User: The target is the PqqD family peptide modification chaperone from Intrasporangium: MSGYGATTVVRLGPVVDVLTTDQGTVALVERQVGHQVVRVSDLGSVVLELLEAGPATVAQVAARLVEVYGAPPDSDAVEATAKALGDMSRTGLISAEKPGAQRP

The starting antibody Fv, numbered sequentially along each chain, is: VH: QVQLKESGPGLVAPSQSLSITCTVSGFSLTDYSVSWIRQPPGKGLEWLGVIHFFGNPNYNSAFLSRLSISKDNSKSQVFLKMNSLQTDDTAIYYCVRATYPMLVVWGAGTTVTVSS VL: DVLMTQTPLSLPVSLGDQASISCRSSQSLQYSENINYLEWYLQKPGQSPQLLIYKASKRASGVPDRFSGSGSGTDFTLKINRVEAEDLGLYYCFQSLKFPPTFGGGTKLEIK

Predicted starting complex, target first:
């Protein structure tokens, strides 16, 4: 379980660069030592594109994904989005912010 | 390496149903969406619908009442069914793997002729 | 639905000419300041379509630099700097911003 709710705010992680081609999307993620190339799914590439403009709530990410892919037929879009964002968080592509916790 | 191959009936009588199978290789249907596009003779491309990697289909509203798209992930197959065919449904039918938002890998297409 | 209008419908050229194809959409295709969801595809005779340009101006992998895309909002152009024989065929613009995605009517690039 990701633990993310509809109002949870997410943002880009320590992503140094994103390369999108017709062959797919890869991101260069900064680690404590060096960098790591991370393969990004189609869903993930839409998320990263949205978050380039700034942080967004899980609900806002879900709305964008529904605009691109349509509503999932057998599940709640916000729940499906929260799960995908949890997966992306584990690779360093995105991170969650708590309400009221600001970063400069 | 990534390939899509359509297999359809060739000739169909008016008012009957069309079934086309798209068999994919080199990728998993759990990772990529597959779209269906057709091209009537001497005319342009028409986007029909899509089945997304998590299994939800979505359809061009012009075909919503008679079009069904489904898949079997374990068999690497995507299915198109279209009811109530008429002669203007004669076309080459393509299945296409998307790499968001691009239509990158196309099948060779299968010709469907609707004629009495 | 977003209507995509291509002009011209037929574009006769000599090899080595510059060719220019216009695509106009009935709604803006701009997602953000620098992102427009417009693509160009080429269908060579007897073949399936192939991607040439995405996000209005980015060349797909393996596409020669004689192809360029430009425009934003509702008006887009594909240019071919020096037409070669392998460039002949049907060109389609395609929008992927608004559901359902829609193609333009096509432009046939052919020899005079």
């Amino acid at each position: 379980m990701s633990g993310y709710g509809a109002t949870t705010v997410v943002r880009l992680g320590p992503v140094v660069d994103v390369l999108t081609t017709d062959q797919g999307t890869v991101a260069l993620v900064e680690r404590q030592v060096g960098h790591q190339v991370v393969r990004v799914s189609d869903l993930g590439s839409v998320v990263l594109e949205l978050l380039e403009a700034g942080p967004a709530t899980v609900a806002q990410v879900a709305a964008r994904l529904v605009e691109v892919y349509g509503a999932p037929p057998d599940s709640d879009a916000v729940e499906a989005t929260a799960k995908a964002l949890g997966d992306m968080s584990r690779t360093g592509l995105i991170s969650a912010e708590k309400p009221g916790a600001q970063r400069p | 390496q990534v390939q899509l191959k359509e297999s359809g009936p060739g000739l169909v009588a008016p008012s009957q149903s069309l079934s086309i199978t798209c068999t994919v290789s080199g990728f998993s249907l759990t990772d990529y969406s597959v779209s269906w596009i057709r091209q009537p003779p001497g005319k342009g491309l028409e986007w029909l619908g899509v089945i997304h990697f998590f299994g939800n289909p979505n359809y061009n509203s012009a075909f919503l009442s008679r079009l069904s798209i489904s898949k079997d992930n374990s068999k690497s197959q995507v299915f198109l069914k279209m009811n109530s065919l008429q002669t203007d449904d004669t076309a080459i039918y393509y299945c296409v793997r998307a790499t968001y938002p691009m239509l990158v890998v196309w099948g060779a297409g299968t010709t469907v002729t609707v004629s009495s | 639905d977003v209507l995509m209008t291509q002009t011209p419908l037929s574009l006769p050229v000599s090899l080595g000419d510059q060719a220019s194809i216009s695509c106009r959409s009935s709604q803006s295709l701009q997602y953000s300041e620098n992102i427009n969801y417009l693509e160009w595809y080429l269908q060579k005779p007897g073949q399936s379509p192939q991607l040439l340009i995405y996000k209005a101006s980015k060349r797909a992998s393996g596409v020669p630099d004689r192809f360029s895309g430009s425009g934003s909002g509702t008006d887009f152009t594909l240019k071919i700097n020096r037409v070669e024989a392998e460039d002949l065929g049907l060109y389609y613009c395609f929008q992927s911003l608004k559901f359902p995605p829609t193609f333009g009517g096509g432009t046939k690039l052919e020899i005079k």

Advisor: All structures and binding effects here are computed predictions, not laboratory measurements.

User: Light-chain Y37, in CDR-L1, packs against and hydrogen-bonds to target E49. What's the verdict on Y37A?

Advisor: Unfavourable, with weaker predicted binding. Alanine makes no lasting contact, probably being too short to reach this helical glutamate and unable to donate a side-chain hydrogen bond. The starting design remains the incumbent.

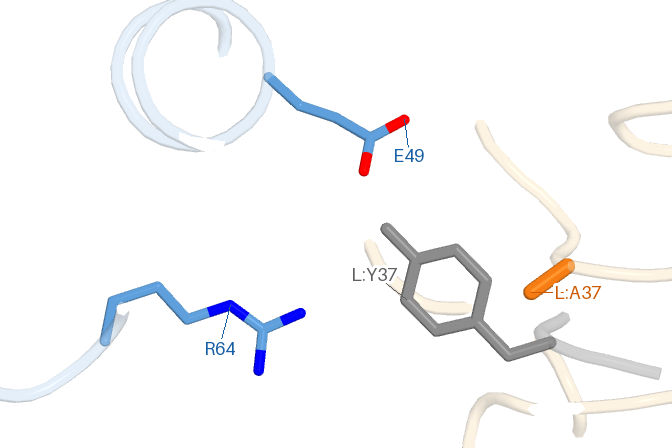
Light-chain Y37A near target E49 and R64, with the old side chain gray, the new one orange and target residues blue. Only one of the repeated predictions is pictured each time, with dashes for its possible hydrogen bonds; only those that persist from model to model count as bonds in the text.

User: In CDR-L2, light-chain K55 forms a salt bridge with target E49, while S61 has no regular partner. Would binding be better or worse after K55L with S61N?

Advisor: Much worse, by prediction. The mutant cannot be placed reliably on the target, so its contacts are unknown. Losing the positive charge beside E49 is a plausible cause, though S61N may contribute.

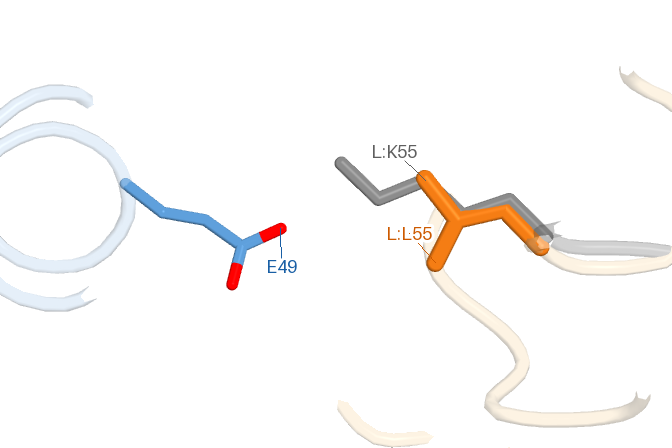
Light-chain K55L near target E49, with the mutant overlaid on the earlier pose.

User: Heavy-chain T99, in CDR-H3, rests on target G24. Say whether T99M, together with light-chain S61Y, hurts or helps.

Advisor: It helps predicted binding greatly, making this the incumbent. M99 still rests on G24, and Y61 reaches target L19 and T21. Heavy-chain V105 now meets target D22, and light-chain Y31 and Y37 hydrogen-bond to target R64. Larger side chains may cover this strand and loop better, but neither mutation can take sole credit.

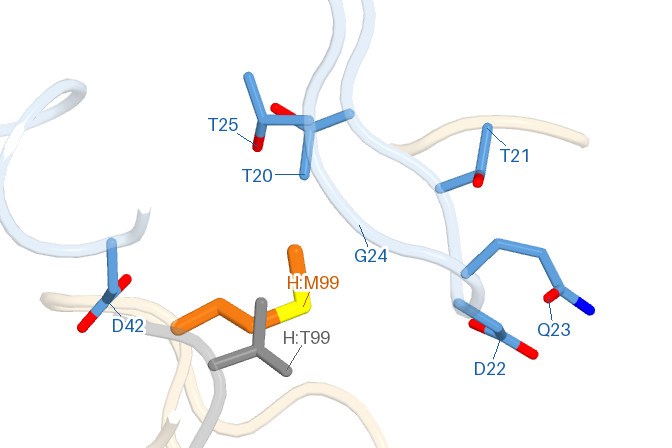
Heavy-chain T99M beside target T20 through T25 and D42.

User: Heavy-chain H52, in CDR-H2, lies against target Y69. Is H52N deleterious?

Advisor: Yes, strongly so in the prediction. Asparagine hydrogen-bonds to the Y69 backbone but gives up the packing, which suggests that the histidine ring supplies something a hydrogen bond cannot replace.

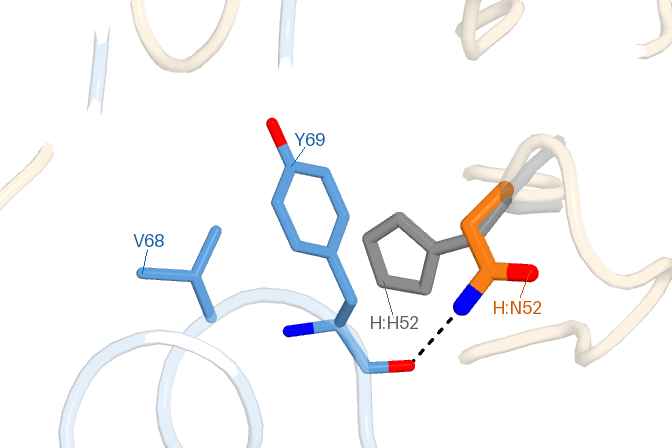
Heavy-chain H52N near target V68 and Y69.

User: Heavy-chain Y100 packs on target V46 and V68 and hydrogen-bonds to R64 and, through its backbone, D42. Heavy-chain A98 grazes D42, heavy-chain V105 contacts D22, and light-chain K55 pairs with E49. What's the verdict on heavy-chain A98N, Y100I and V105N plus light-chain K55N?

Advisor: Very unfavourable, with much weaker predicted binding. I100 keeps the backbone bond and packs well but cannot bond to R64. N98 still only grazes D42, N105 nearly leaves D22, and N55 loses E49. These losses probably add up.

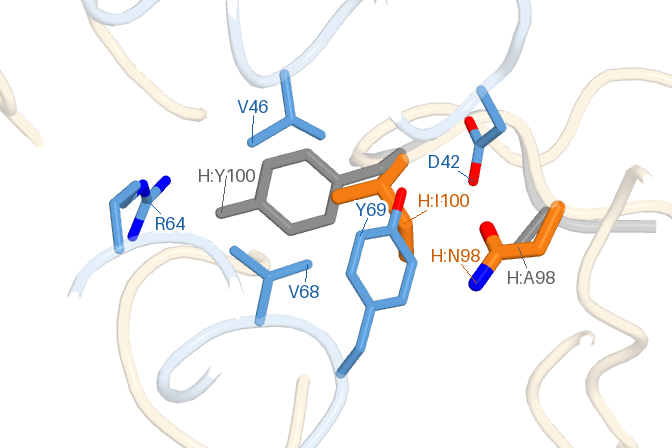
Heavy-chain Y100I and A98N with target D42, V46, R64, V68 and Y69.

User: Heavy-chain S33 brushes target Y69, and heavy-chain R97 hydrogen-bonds to the target D22 backbone. Better or worse after S33G with R97Y?

Advisor: Far worse, the prediction says. The pose shifts: G33 bonds to target D42 through its backbone and Y97 settles on G24, while heavy-chain F54, M99 and Y100 lose target P72, G24 and V46, respectively. The new contacts apparently cannot repay that disruption.

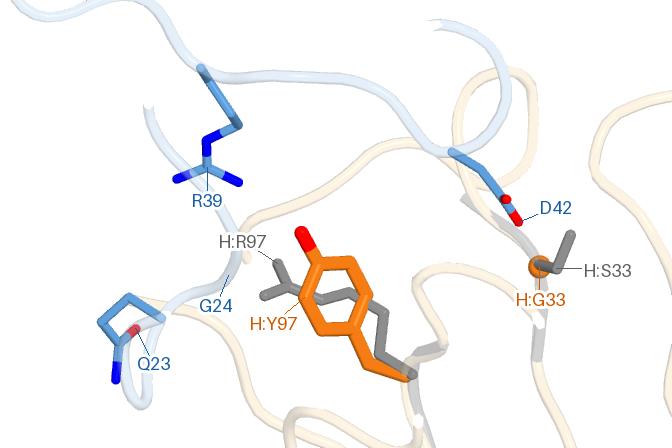
Heavy-chain R97Y and S33G near target Q23, G24, R39 and D42, with the old binder overlaid on the new pose.

User: Heavy-chain Y32 sits against target D42, and Y100 spans D42, V46, R64 and V68. Say whether heavy-chain Y32N with Y100A hurts or helps.

Advisor: It hurts predicted binding badly. N32 loses contact, and A100 merely skims target V46 and Y69, without its former hydrogen bonds. Removing both rings likely leaves the helical surface poorly covered.

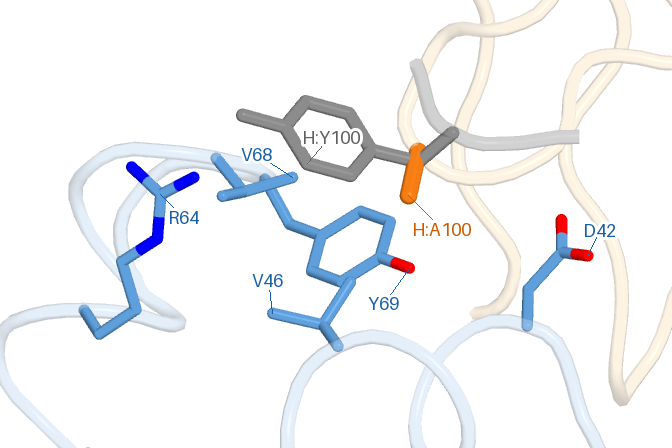
Heavy-chain Y100A with target D42, V46, R64, V68 and Y69.

User: Light-chain I35, in CDR-L1, packs against target E49. Is I35L deleterious?

Advisor: Yes, predicted binding weakens. Leucine hardly reaches E49, and light-chain Y31 gains target L50 but loses its R64 hydrogen bond. The two side chains are equally large, so branching shape probably matters.

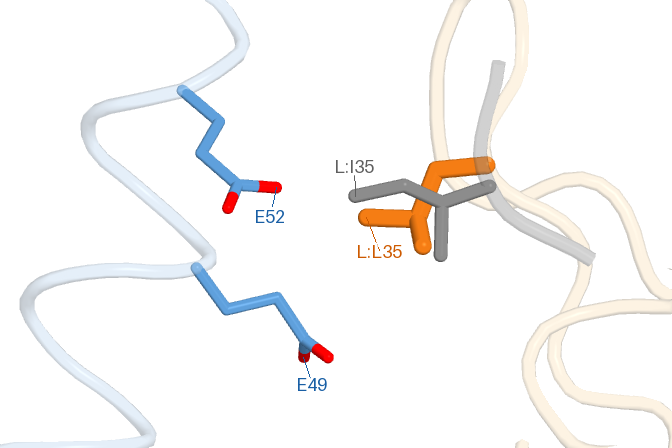
Light-chain I35L near target E49 and E52.

User: Heavy-chain M99 touches target G24. Light-chain Y31 packs on and hydrogen-bonds to target R64, while light-chain S32 and P101 have no stable partners. What's the verdict on heavy-chain M99T with light-chain Y31F, S32L and P101F?

Advisor: Unfavourable, with a large predicted loss. T99 contacts target T20 instead, F31 keeps the R64 packing without the bond, L32 reaches L50, and F101 finds no partner. Undoing the methionine or removing the hydroxyl could contribute, but the effects are entangled.

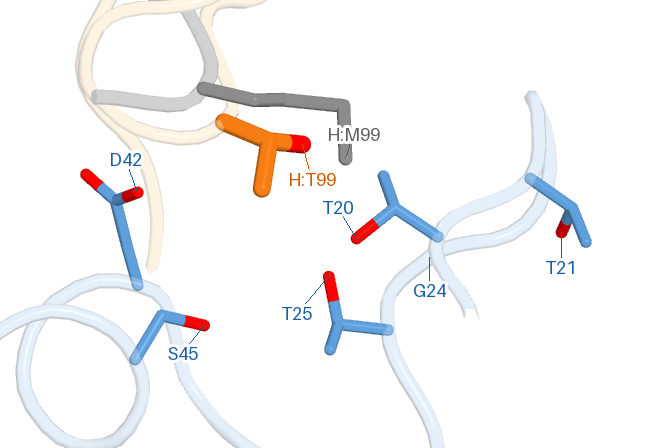
Heavy-chain M99T near target T20, T21, G24 and T25.

User: Would binding be better or worse with only light-chain Y31D, replacing that tyrosine beside target R64?

Advisor: Predicted to be far worse, with no dependable pose. Aspartate might seem suited to R64, but it removes packing surface and may be repelled by nearby target E49.

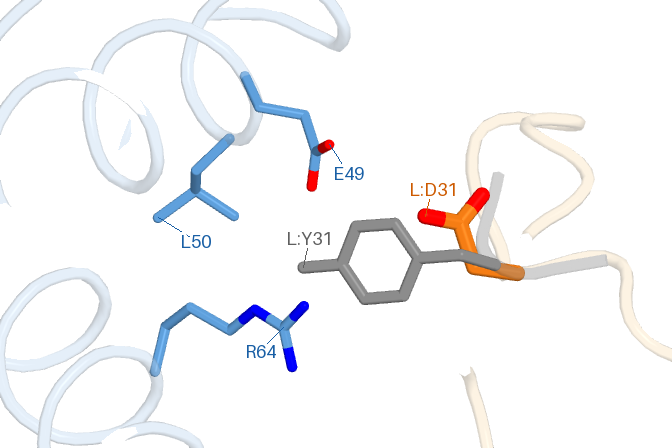
Light-chain Y31D near target E49, L50 and R64, with the mutant overlaid on the earlier pose.

User: Heavy-chain A98, in CDR-H3, only grazes target D42. Say whether A98R hurts or helps.

Advisor: It helps in the prediction, and becomes the incumbent. Arginine also only grazes D42, forming no salt bridge, while neighbouring M99 gains target T20. The effect may be indirect, as the contacts explain little.

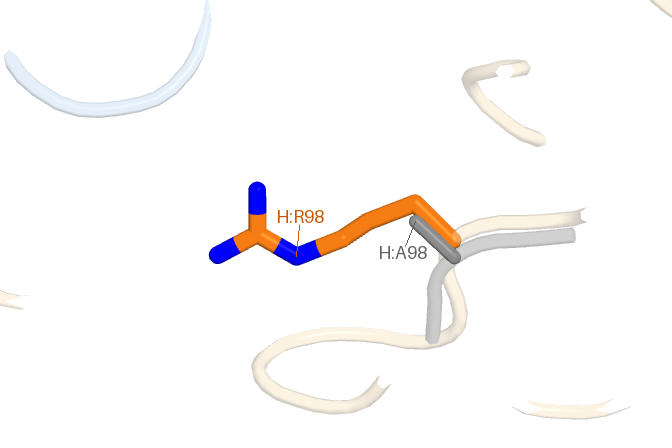
Close-up of heavy-chain A98R, with no target residue near enough to draw.

User: Light-chain K55 still has its salt bridge to target E49. Is K55R deleterious?

Advisor: No, it is predicted to be about neutral, so the incumbent keeps lysine. Arginine bridges to both target E49 and E52, yet brings no clear benefit. Either positive side chain seems adequate for this acidic patch.

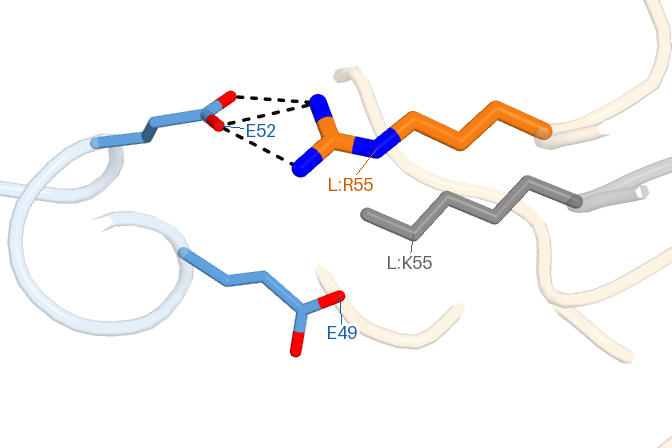
Light-chain K55R with target E49 and E52.

User: Heavy-chain F54 covers target A71, P72 and P73, and R97 bonds to the D22 backbone. Heavy-chain Y100 and light-chain Y37 both hydrogen-bond to target E49 and R64. What's the verdict on heavy-chain F54S, R97K and Y100M with light-chain Y37L?

Advisor: Sharply unfavourable for predicted binding. K97 preserves its bond, but S54 only brushes P73. M100 retains its backbone bond to D42 and some packing, yet neither it nor L37 can hydrogen-bond to E49 or R64. That lost polar network is a likely contributor.

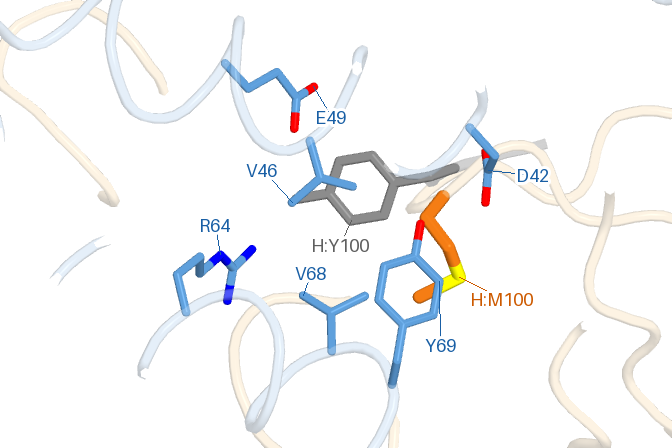
Heavy-chain Y100M with target D42, V46, E49, R64, V68 and Y69.

User: With those contacts intact in the incumbent, and light-chain Y31 bonded to target R64, is binding better or worse after heavy-chain F54N and R97Q with light-chain Y31M and Y37H?

Advisor: Better, as predicted, and all four carry forward in the new incumbent. N54 packs on target P73, Q97 nearly releases D22, M31 lies against E49 and L50, and H37 keeps a hydrogen bond to E49. Heavy-chain H52 and N56 gain bonds to the target backbone at V68 and A71, respectively, although light-chain K55 loses its E49 bridge. The gain may come from a better overall fit, and no single mutation can be credited.

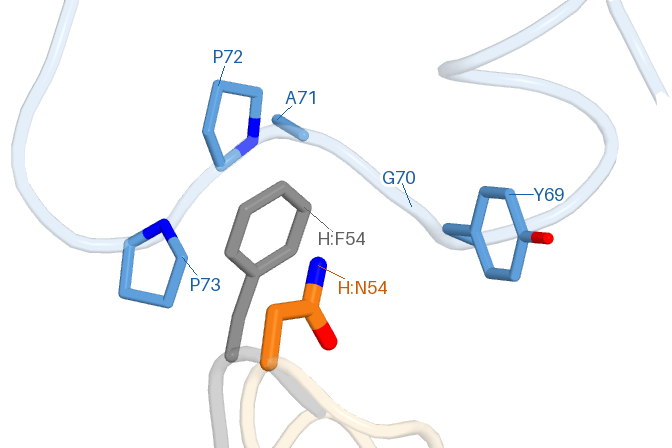
Heavy-chain F54N beside target Y69 through P73.

User: Heavy-chain Y100 now packs on target S45, V46, E49 and V68, bonding to D42, E49 and R64. Light-chain H37 also bonds to E49. Say whether heavy-chain Y100I with light-chain H37R hurts or helps.

Advisor: It hurts considerably in the model. I100 keeps the backbone bond to D42 but loses the side-chain bonds, and heavy-chain M99 slips off target T20, T21 and D22. R37 forms a salt bridge with E49, but probable repulsion from R64 may offset it.

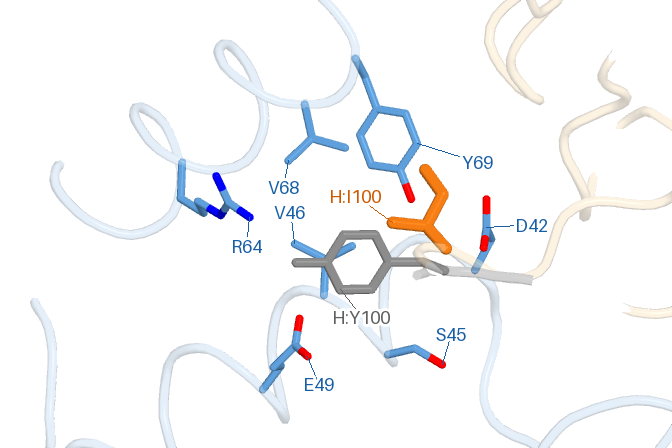
Heavy-chain Y100I with target D42, S45, V46, E49, R64, V68 and Y69.

User: Heavy-chain F53 packs on target L43 and Y69, M99 on T20, T21, D22 and G24, and Y100 is as before. Light-chain M31 touches target E49 and L50. Are heavy-chain F53V, M99H and Y100H with light-chain M31R deleterious?

Advisor: Yes, severely, according to the prediction. V53 loses L43, H99 moves to target T25, and H100 still bonds to E49 but not R64. R31 lands against the like-charged R64. Reduced packing and repulsion may both contribute.

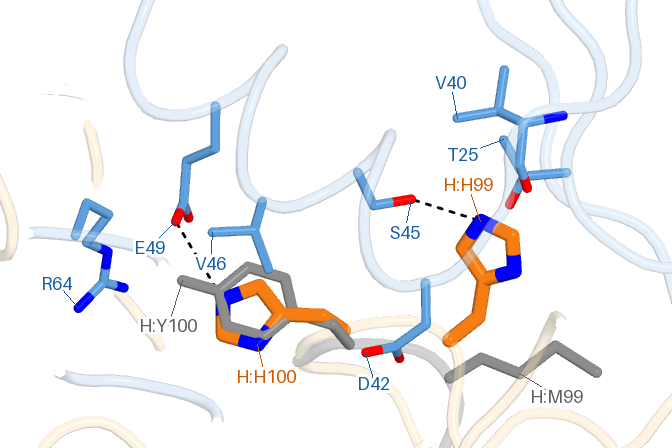
Heavy-chain Y100H and M99H near target T25, D42, V46, E49 and R64.

User: Which design comes out best?

Advisor: The one carrying heavy-chain F54N, R97Q, A98R and T99M with light-chain Y31M, Y37H and S61Y. It has a confidently modelled interface and is predicted to bind far better than the start.

Its sequence is: VH: QVQLKESGPGLVAPSQSLSITCTVSGFSLTDYSVSWIRQPPGKGLEWLGVIHFNGNPNYNSAFLSRLSISKDNSKSQVFLKMNSLQTDDTAIYYCVQRMYPMLVVWGAGTTVTVSS VL: DVLMTQTPLSLPVSLGDQASISCRSSQSLQMSENINHLEWYLQKPGQSPQLLIYKASKRAYGVPDRFSGSGSGTDFTLKINRVEAEDLGLYYCFQSLKFPPTFGGGTKLEIK

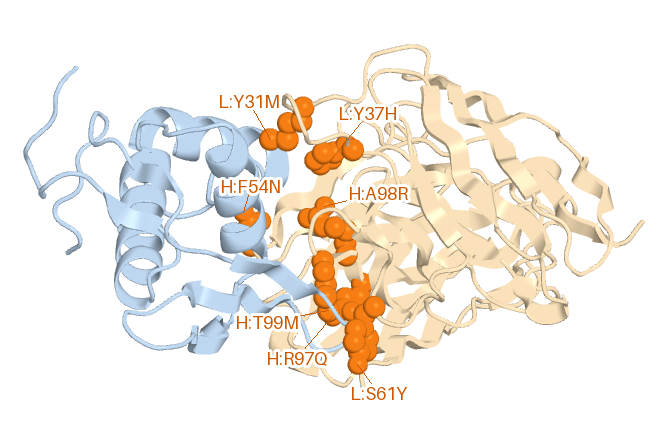
The final complex, with the target pale blue, the binder pale orange and side chains that differ from the start as orange spheres.

User: What does this target want from a binder?

Advisor: The predictions favour tyrosine at heavy-chain 100, where the ring covers target V46 and V68 and the hydroxyl can reach E49 and R64. Every mutant replacing it fares much worse, though each has other mutations too. They also favour rings at heavy-chain 52 and 53 against target Y69, with heavy-chain M99 and light-chain Y61 covering the stretch from target L19 to G24.

Around target E49 and E52, they favour a hydrogen-bond donor such as histidine or tyrosine at light-chain 37, isoleucine at 35, an uncharged packing residue such as methionine at 31, and lysine or arginine at 55. Heavy-chain R98 is preferred over alanine for unclear reasons.

They argue against charges at light-chain 31 or 37, where target E49 and R64 lie close together, and against trading ring packing at heavy-chain 52 for a hydrogen bond alone.